Engineer: The target is a DUF1579 domain-containing protein from Flavobacteriales: MMFKMFRFAFPLLLLFSGLMMNSPANGQASDWMFALEGTYVGRFEMPAGEGDMMRTVDARMDGKRSGAEDGFVLQFARESEDGIVKEAQMWSWNAFAGALDVTAIQDGQRNETQWYAAPKGLAVNLTRGGAVDGAAAIERLRLERLPGQLRMTKQYNLGDGEWTLQWRYILDDFVAED

The starting design is a 76-residue minibinder: SKTLAELVELIIDEIERKLGRKLTPKEREELRENLSRLISFLMGGDDYEVDYDGKLYKIDDDDIAALVDFFVRNRR

Structure prediction before any mutation:
Amino acid sequence: MMFKMFRFAFPLLLLFSGLMMNSPANGQASDWMFALEGTYVGRFEMPAGEGDMMRTVDARMDGKRSGAEDGFVLQFARESEDGIVKEAQMWSWNAFAGALDVTAIQDGQRNETQWYAAPKGLAVNLTRGGAVDGAAAIERLRLERLPGQLRMTKQYNLGDGEWTLQWRYILDDFVAED
Amino acid sequence: SKTLAELVELIIDEIERKLGRKLTPKEREELRENLSRLISFLMGGDDYEVDYDGKLYKIDDDDIAALVDFFVRNRR
């Protein structure tokens, strides 16, 4: 009995290790990235002055596979004082770098960033070195796929160990009627 | 100027050129759908309109290059 259980457990560990190593080359995509697929309607929140005051506006997001194994497209729209802000993001898993490459297009401006992904429970933390208002910062985008809801929380840390909220999407799954 | 459909076909042709192969009919239809949706979104399509200084947003050559590179990279 014990010998048979040991033999069975060994093959499971090998399968798990292979899965954790990510398969080689262009065929692999992170399960957390494709879990974002869908249509979402909700709100965009940001700090509004001092204290815990938050400004909240209507928002939506659409996430869709690009048709390739490592690519994903996100389309965000939110209200602002200057009208509707639209942003498209093209996500590519970079197996060579072990990171997520992001191309964002908003208002005719293209921005390319690279984020290191760290899954943590039901969430993924994407981190990079960046800048906020000209100061060097560690930037974090936290993705939380909850039942019926997606949360995307952007924060920064100026190196003092304190995370400051920049903005948050709180997005409910949208199911269109027939 | 070009229609959305004409722009999409030109981008797909450039993708084929950079890939060094012809796309299957299924691959081409999938790209047509994905590109049409994305470009329509960026140009202020039916779901949303973006108007800066009284003008509609327009896709520039750098945006087109980014789209081509993205779809080429993820189809190798």

Where do they meet?

Analyst: Binder helices 2 and 3 lie across the target's strands. There the target offers nonpolar V73, A88, M90 and I105, along with polar S66, Q75 and S92 and positively charged K64 and R110. All structures and binding changes here are computed predictions, not observations.

Engineer: The first step changes the binder by D47->P and N74->V. Loop residue D47 has no stable contact, while N74 in helix 3 hydrogen-bonds to target S92. Would it bind better or worse?

Analyst: Neither, predicted binding is similar, so the parent sequence, our best so far, stays. P47 makes no lasting contact either. V74 rests against target A68 and G71, and binder R73 takes up the bond to target S92 but loses its salt bridge to target D101. The gains and losses may cancel.

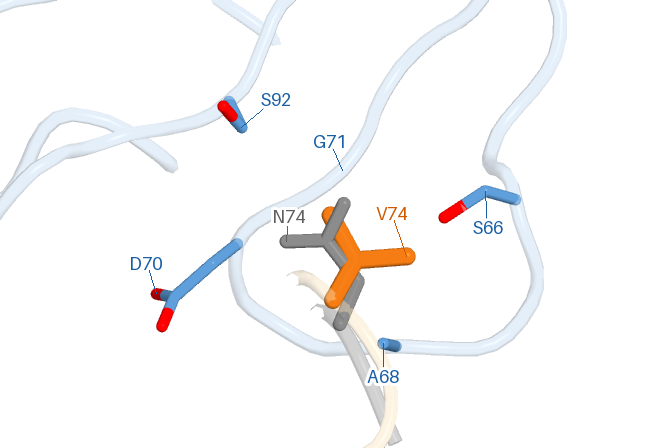
N74->V, with the old side chain in gray, the new in orange, and target residues including A68, G71 and S92 in blue. The close-ups each come from a single predicted structure, whose polar contacts are dashed; the description keeps to bonds found in a majority of the models.

Engineer: Take R37->I with Y57->R. R37 in helix 2 lies against target K64, a like charge, and hydrogen-bonds to target Q75. Loop residue Y57 touches target G108. Beneficial, detrimental or neutral?

Analyst: Detrimental, by prediction. The variant has no reliable placement, so its contacts are unknown. Isoleucine removes the charge repulsion but also the side chain's hydrogen bonding, and either change could be responsible.

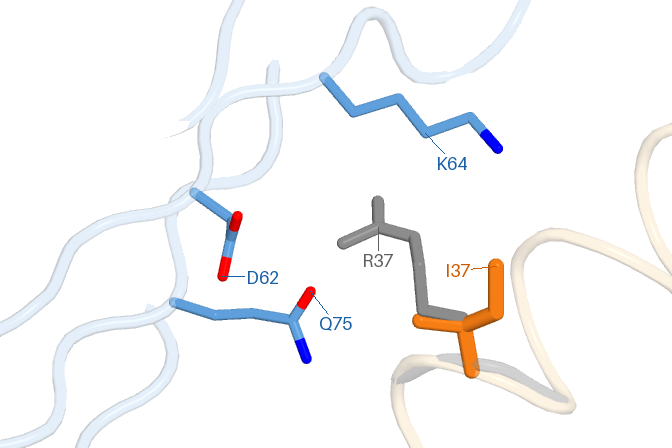
R37->I beside target D62, K64 and Q75.

Engineer: E33->A and F41->R are both in helix 2. E33 forms a salt bridge with target K64, and F41 nestles among target Q75, F76, K86, E87 and A88. Does this variant retain less affinity?

Analyst: Yes, it is predicted to retain far less, and its position is uncertain. Putting a charge where a ring fits is probably costly, though the lost salt bridge may contribute.

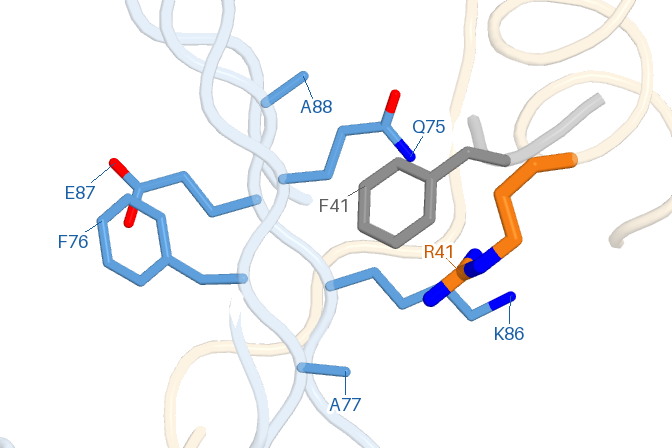
F41->R overlaid on the parent's pose, near target Q75, F76, K86 and A88.

Engineer: Now Y52->D and L67->I. Loop residue Y52 only grazes target D107, and L67 in helix 3 rests on target M90. Does this variant outperform the parent sequence?

Analyst: Yes, by a large predicted margin, and both changes are carried forward. I67 reaches target I105 as well as M90, D52 has no persistent contact, and binder D62 gains a backbone hydrogen bond with target R110. Isoleucine branches closer to the backbone than leucine, which may suit this nonpolar patch, but the effects of the two changes cannot be separated.

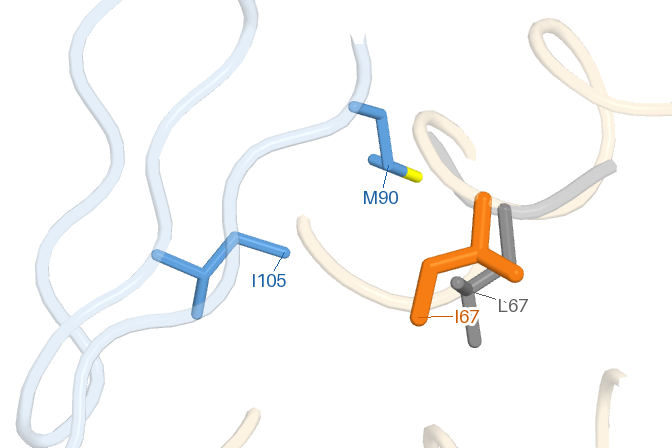
L67->I with target M90 and I105.

Engineer: What about R37->L and R75->W? R37 still lies against target K64. R75 in helix 3 hydrogen-bonds to the backbone of target G67 and touches target A68. Will the target be bound less tightly?

Analyst: Yes, far less tightly in the prediction. L37 touches target K64 and has a backbone hydrogen bond with target Q75. W75 merely leans on target G67, and binder N34 loses its bond to the backbone of target S66. Losing hydrogen bonds around that target loop may explain the drop.

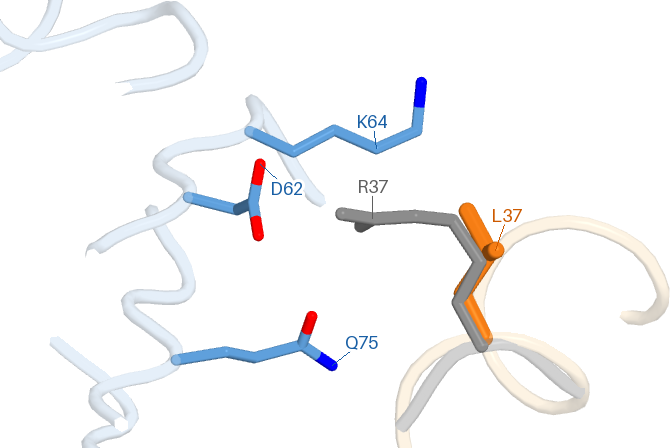
R37->L near target D62, K64 and Q75.

Engineer: This step pairs F41->M with A66->R. F41 sits against target Q75 and K86 through A88, while A66 in helix 3 skims target M90, T103 and R110. Better or worse?

Analyst: Far worse, as modelled, with no dependable bound arrangement. Flexible methionine may be a poor substitute for a flat ring, and arginine could crowd the interface or repel target R110.

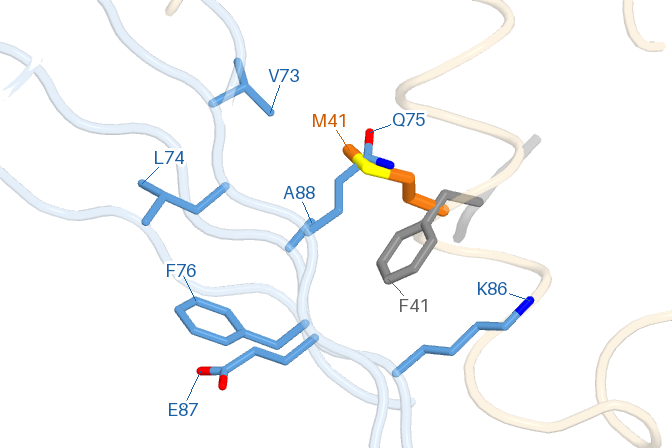
F41->M superimposed on the parent's pose, among target Q75, F76, K86 and A88.

Engineer: In helix 3, consider D63->E and I67->F. D63 touches target I105 and forms a salt bridge with target R110, and I67 contacts target M90 and I105. Is that beneficial, detrimental or neutral?

Analyst: Strongly detrimental to computed binding. E63 touches target I105 and G108 but lacks the salt bridge, and F67 keeps the same partners as isoleucine. Preserving a charge does not guarantee preserving its pairing. The longer acid may be misaligned, or the ring too bulky.

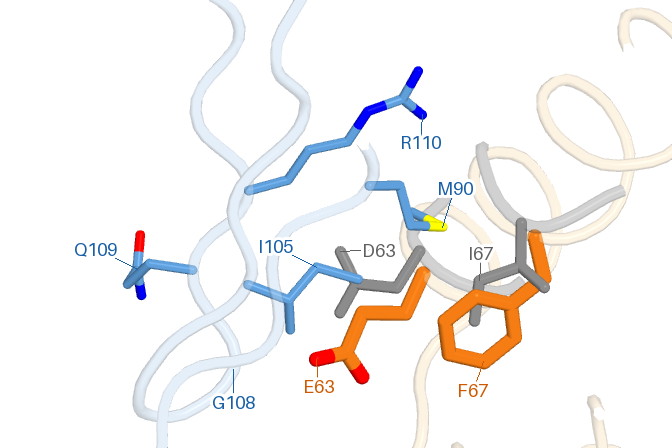
D63->E and I67->F with target M90, I105, G108 and R110.

Engineer: Next come F41->L and F70->Y. F41 occupies its site beside target Q75 and A88, and F70 in helix 3 covers target S66, G71, V73 and M90. Does the variant outperform the parent sequence?

Analyst: No, it is expected to underperform badly, and no clear pose emerges. Leucine lacks the ring's broad face, while tyrosine brings a hydroxyl to a partly nonpolar surface where it may find no partner. Either could hurt.

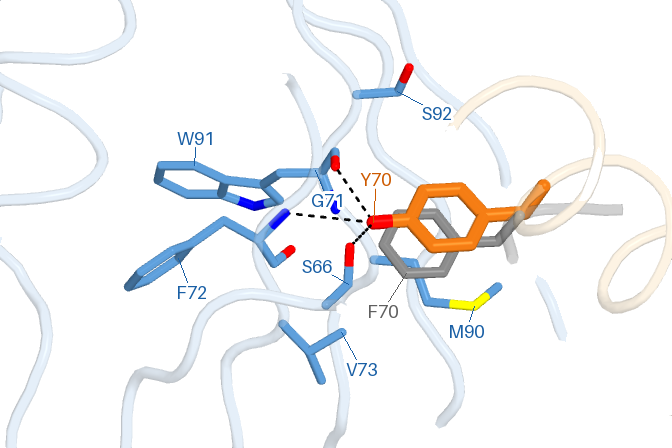
F70->Y amid target S66, G71, V73 and M90.

Engineer: Then L38->R and A66->W. L38 in helix 2 lightly brushes target V73, Q75, A88 and M90, and A66 is just within reach of target M90, T103 and R110. Is less affinity retained?

Analyst: Yes, far less is predicted, without a trustworthy placement. Light contact need not mean spare room: arginine may bury a charge against nonpolar residues, and tryptophan may not fit where alanine does.

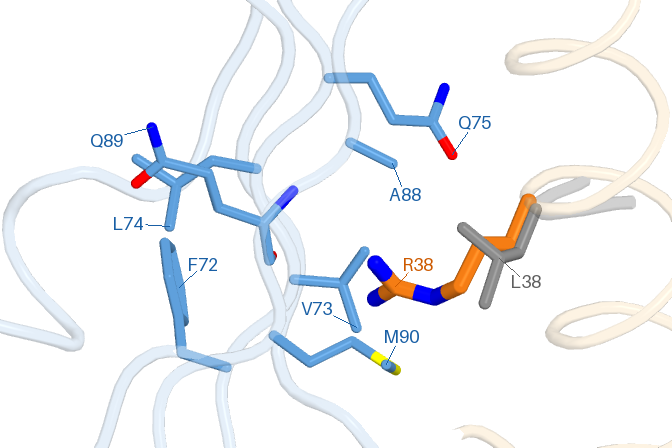
L38->R laid over the parent's pose, by target V73, Q75, A88 and M90.

Engineer: F41->M returns, now with N74->Y. F41 has its usual neighbors around target Q75 and A88. N74 touches target G71, hydrogen-bonds to target S92 and shares a backbone bond with target E69. Will binding be less tight?

Analyst: Yes, much less tight by prediction, and the new contacts cannot be trusted. Two large losses sharing methionine cast suspicion on it, although neither tests it alone.

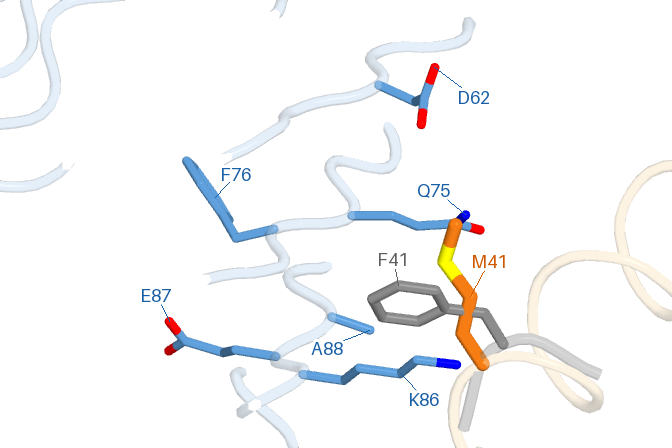
F41->M placed on the parent's pose, with target Q75, K86, E87 and A88.

Engineer: Suppose F41->W comes with F71->L. F41 lies against target Q75 and K86 through A88, and F71 in helix 3 rests on target S66. Would the binder do better or worse?

Analyst: Far worse, the prediction says, with no settled pose. Tryptophan is aromatic but may be too large for the site. Losing the ring at binder position 71 could also matter.

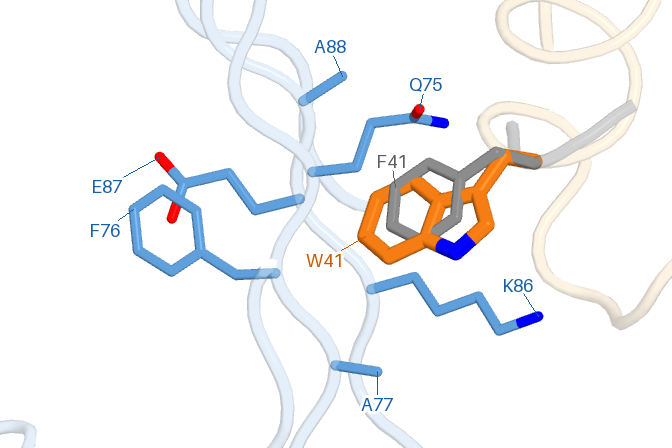
F41->W among target Q75, F76, K86 and A88.

Engineer: This step combines N34->E and N74->V. N34 in helix 2 hydrogen-bonds to target K64 and the backbone of target S66. N74 contacts target E69, G71 and S92. Beneficial, detrimental or neutral?

Analyst: Beneficial in the prediction, and both changes join the parent sequence. E34 hydrogen-bonds to target S66 and lies against it, V74 touches target G71, and binder F70 extends to target S92. Some contacts go, including the salt bridge from binder E33 to target K64. Since N74->V is also part of the neutral first step, E34 may be the useful change, but the parent and the accompanying change differ there.

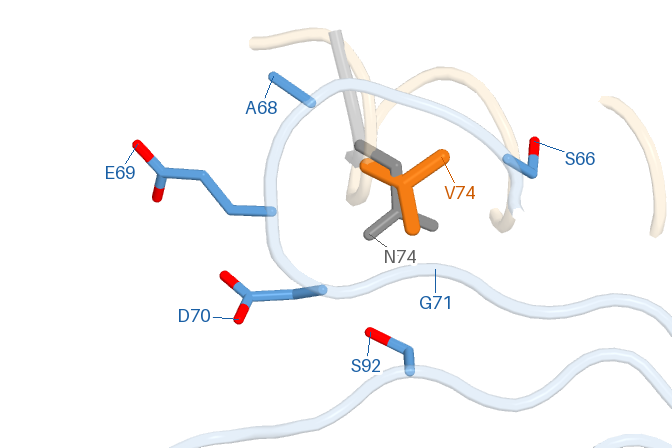
N74->V near target E69, G71 and S92.

Engineer: Consider Y48->E and R75->Y. In this parent, loop residue Y48 has no lasting contact and R75 leans on target G67. Does the variant retain less affinity?

Analyst: No, computed affinity is about the same, and the parent sequence stays. E48 has no stable partner, Y75 still touches target G67, and binder V74 now does too. That simple contact does not seem to require arginine.

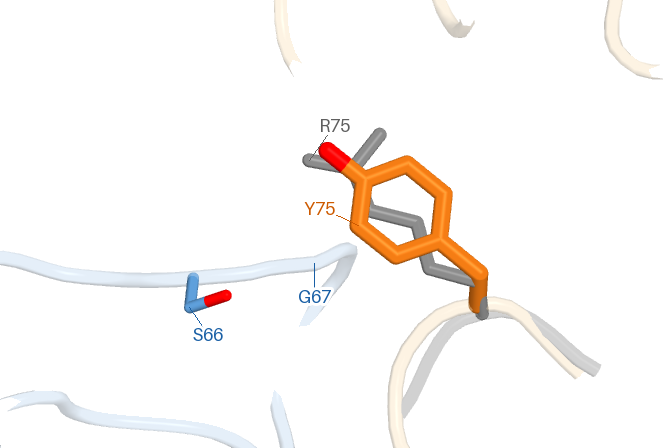
R75->Y beside target S66 and G67.

Engineer: Now F70->L and V74->P. F70 spans target S66, G71, V73, M90, W91 and S92, and V74 touches target G71. Does this outperform the parent sequence?

Analyst: No, predicted binding falls far short, and the variant cannot be placed reliably. Leucine probably covers less of that broad patch, and proline, lacking a backbone amide hydrogen, may distort the end of helix 3.

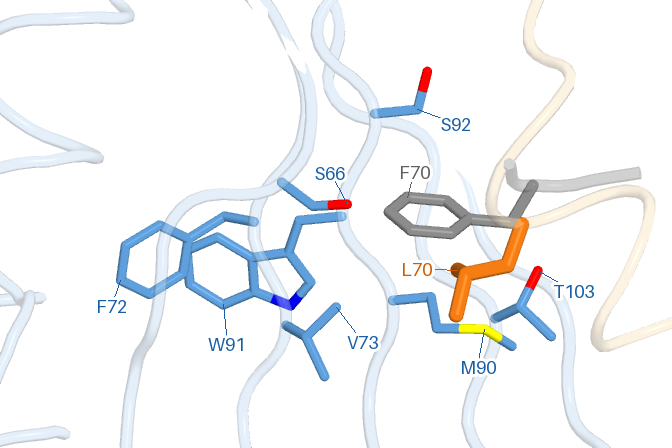
F70->L overlaid on the parent's pose, with target V73, M90, W91 and S92.

Engineer: What of R37->K and L38->F? R37 now only grazes target D62, K64 and Q75, as L38 does target V73, Q75, A88 and M90. Will the target be held less tightly?

Analyst: Yes, less tightly as modelled. Yet K37 gains packing and a backbone hydrogen bond with target Q75, and F38 settles against target V73, A88 and M90. The contacts look richer and do not explain the loss.

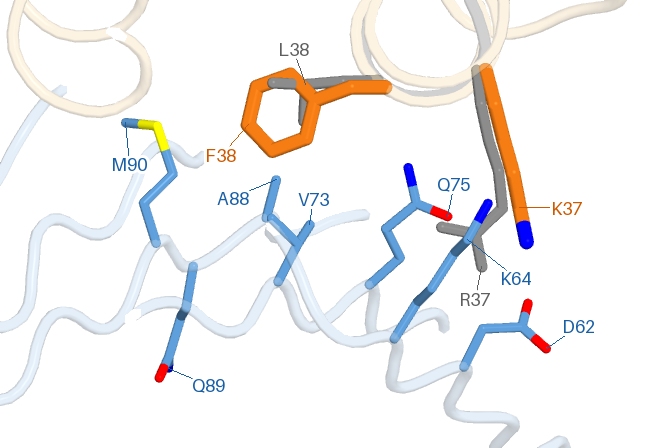
R37->K and L38->F near target K64, V73, Q75, A88 and M90.

Engineer: Take R37->D with F71->Y. R37 has those same faint contacts, and F71 just brushes target S66. Better or worse?

Analyst: Neither, binding is expected to be similar, so the parent sequence is kept. D37 forms a salt bridge with target K64 and a hydrogen bond with target Q75, while Y71 skims target S66 and V73. The cost of pulling water away from charged groups may offset the new pairing.

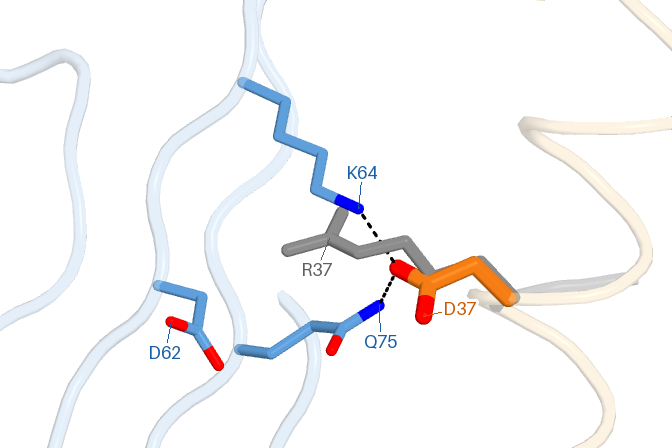
R37->D with target D62, K64 and Q75.

Engineer: Here are F41->A and D62->P. F41 contacts target Q75, F76, K86, E87 and A88. Binder D62 in helix 3 lies against target R110 in a salt bridge. Which label fits: beneficial, detrimental or neutral?

Analyst: Detrimental, with a large predicted loss. A41 scarcely reaches target Q75 and K86, P62 hardly meets target R110, and binder E34 loses its packing against target S66. Both the vacated ring site and the missing salt bridge probably contribute.

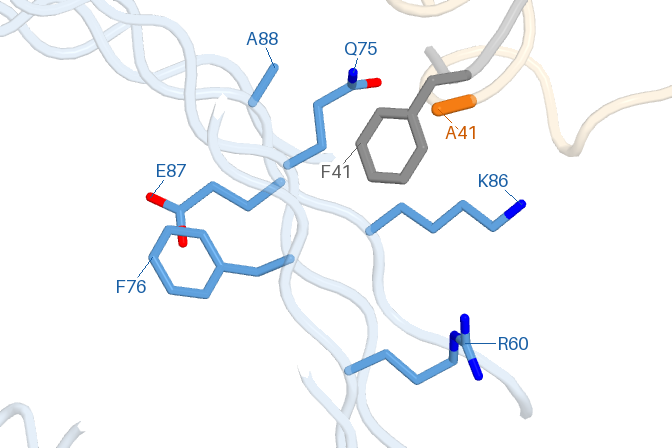
F41->A among target Q75, F76, K86 and A88.

Engineer: Which design is best overall?

Analyst: The one carrying N34->E, Y52->D, L67->I and N74->V. It is predicted to bind far better than the start, and its interface is modelled with confidence. Its sequence is: SKTLAELVELIIDEIERKLGRKLTPKEREELREELSRLISFLMGGDDYEVDDDGKLYKIDDDDIAAIVDFFVRVRR

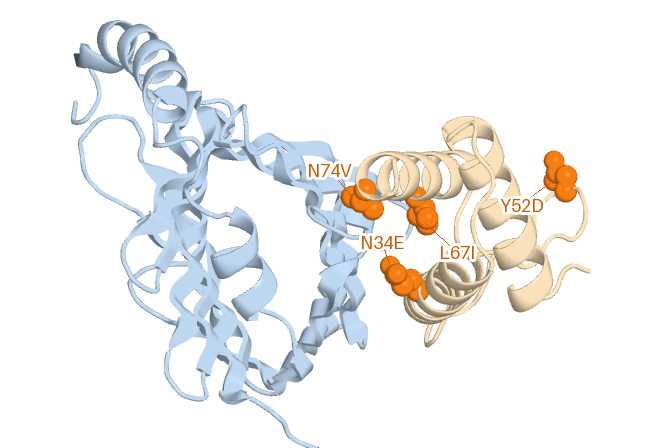
The whole final complex, with the target in pale blue, the binder in pale orange and the side chains that differ from the start as orange spheres.

Engineer: What does this target want from a binder?

Analyst: The predictions favor two phenylalanines: binder F41 against target Q75, F76 and K86 through A88, and binder F70 across the patch around target V73 and M90. Every variant replacing either fares far worse, though each also carries a second change. Medium-sized aliphatic side chains complete the packing, with binder L42 on target A88 and I105, and binder I67 on target M90 and I105.

Around that core, they favor acidic binder residues D60, D62 and D63 paired with target R110, a hydrogen-bonding E34 at target S66, and a compact V74 at target G71. Binder loop positions 47 and 48 appear tolerant.

The paired changes suggest avoiding large or positively charged side chains at binder positions 38 and 66, aliphatic ones at 37, a bulky ring at 67, prolines in helix 3, and anything that breaks the salt bridges to target R110.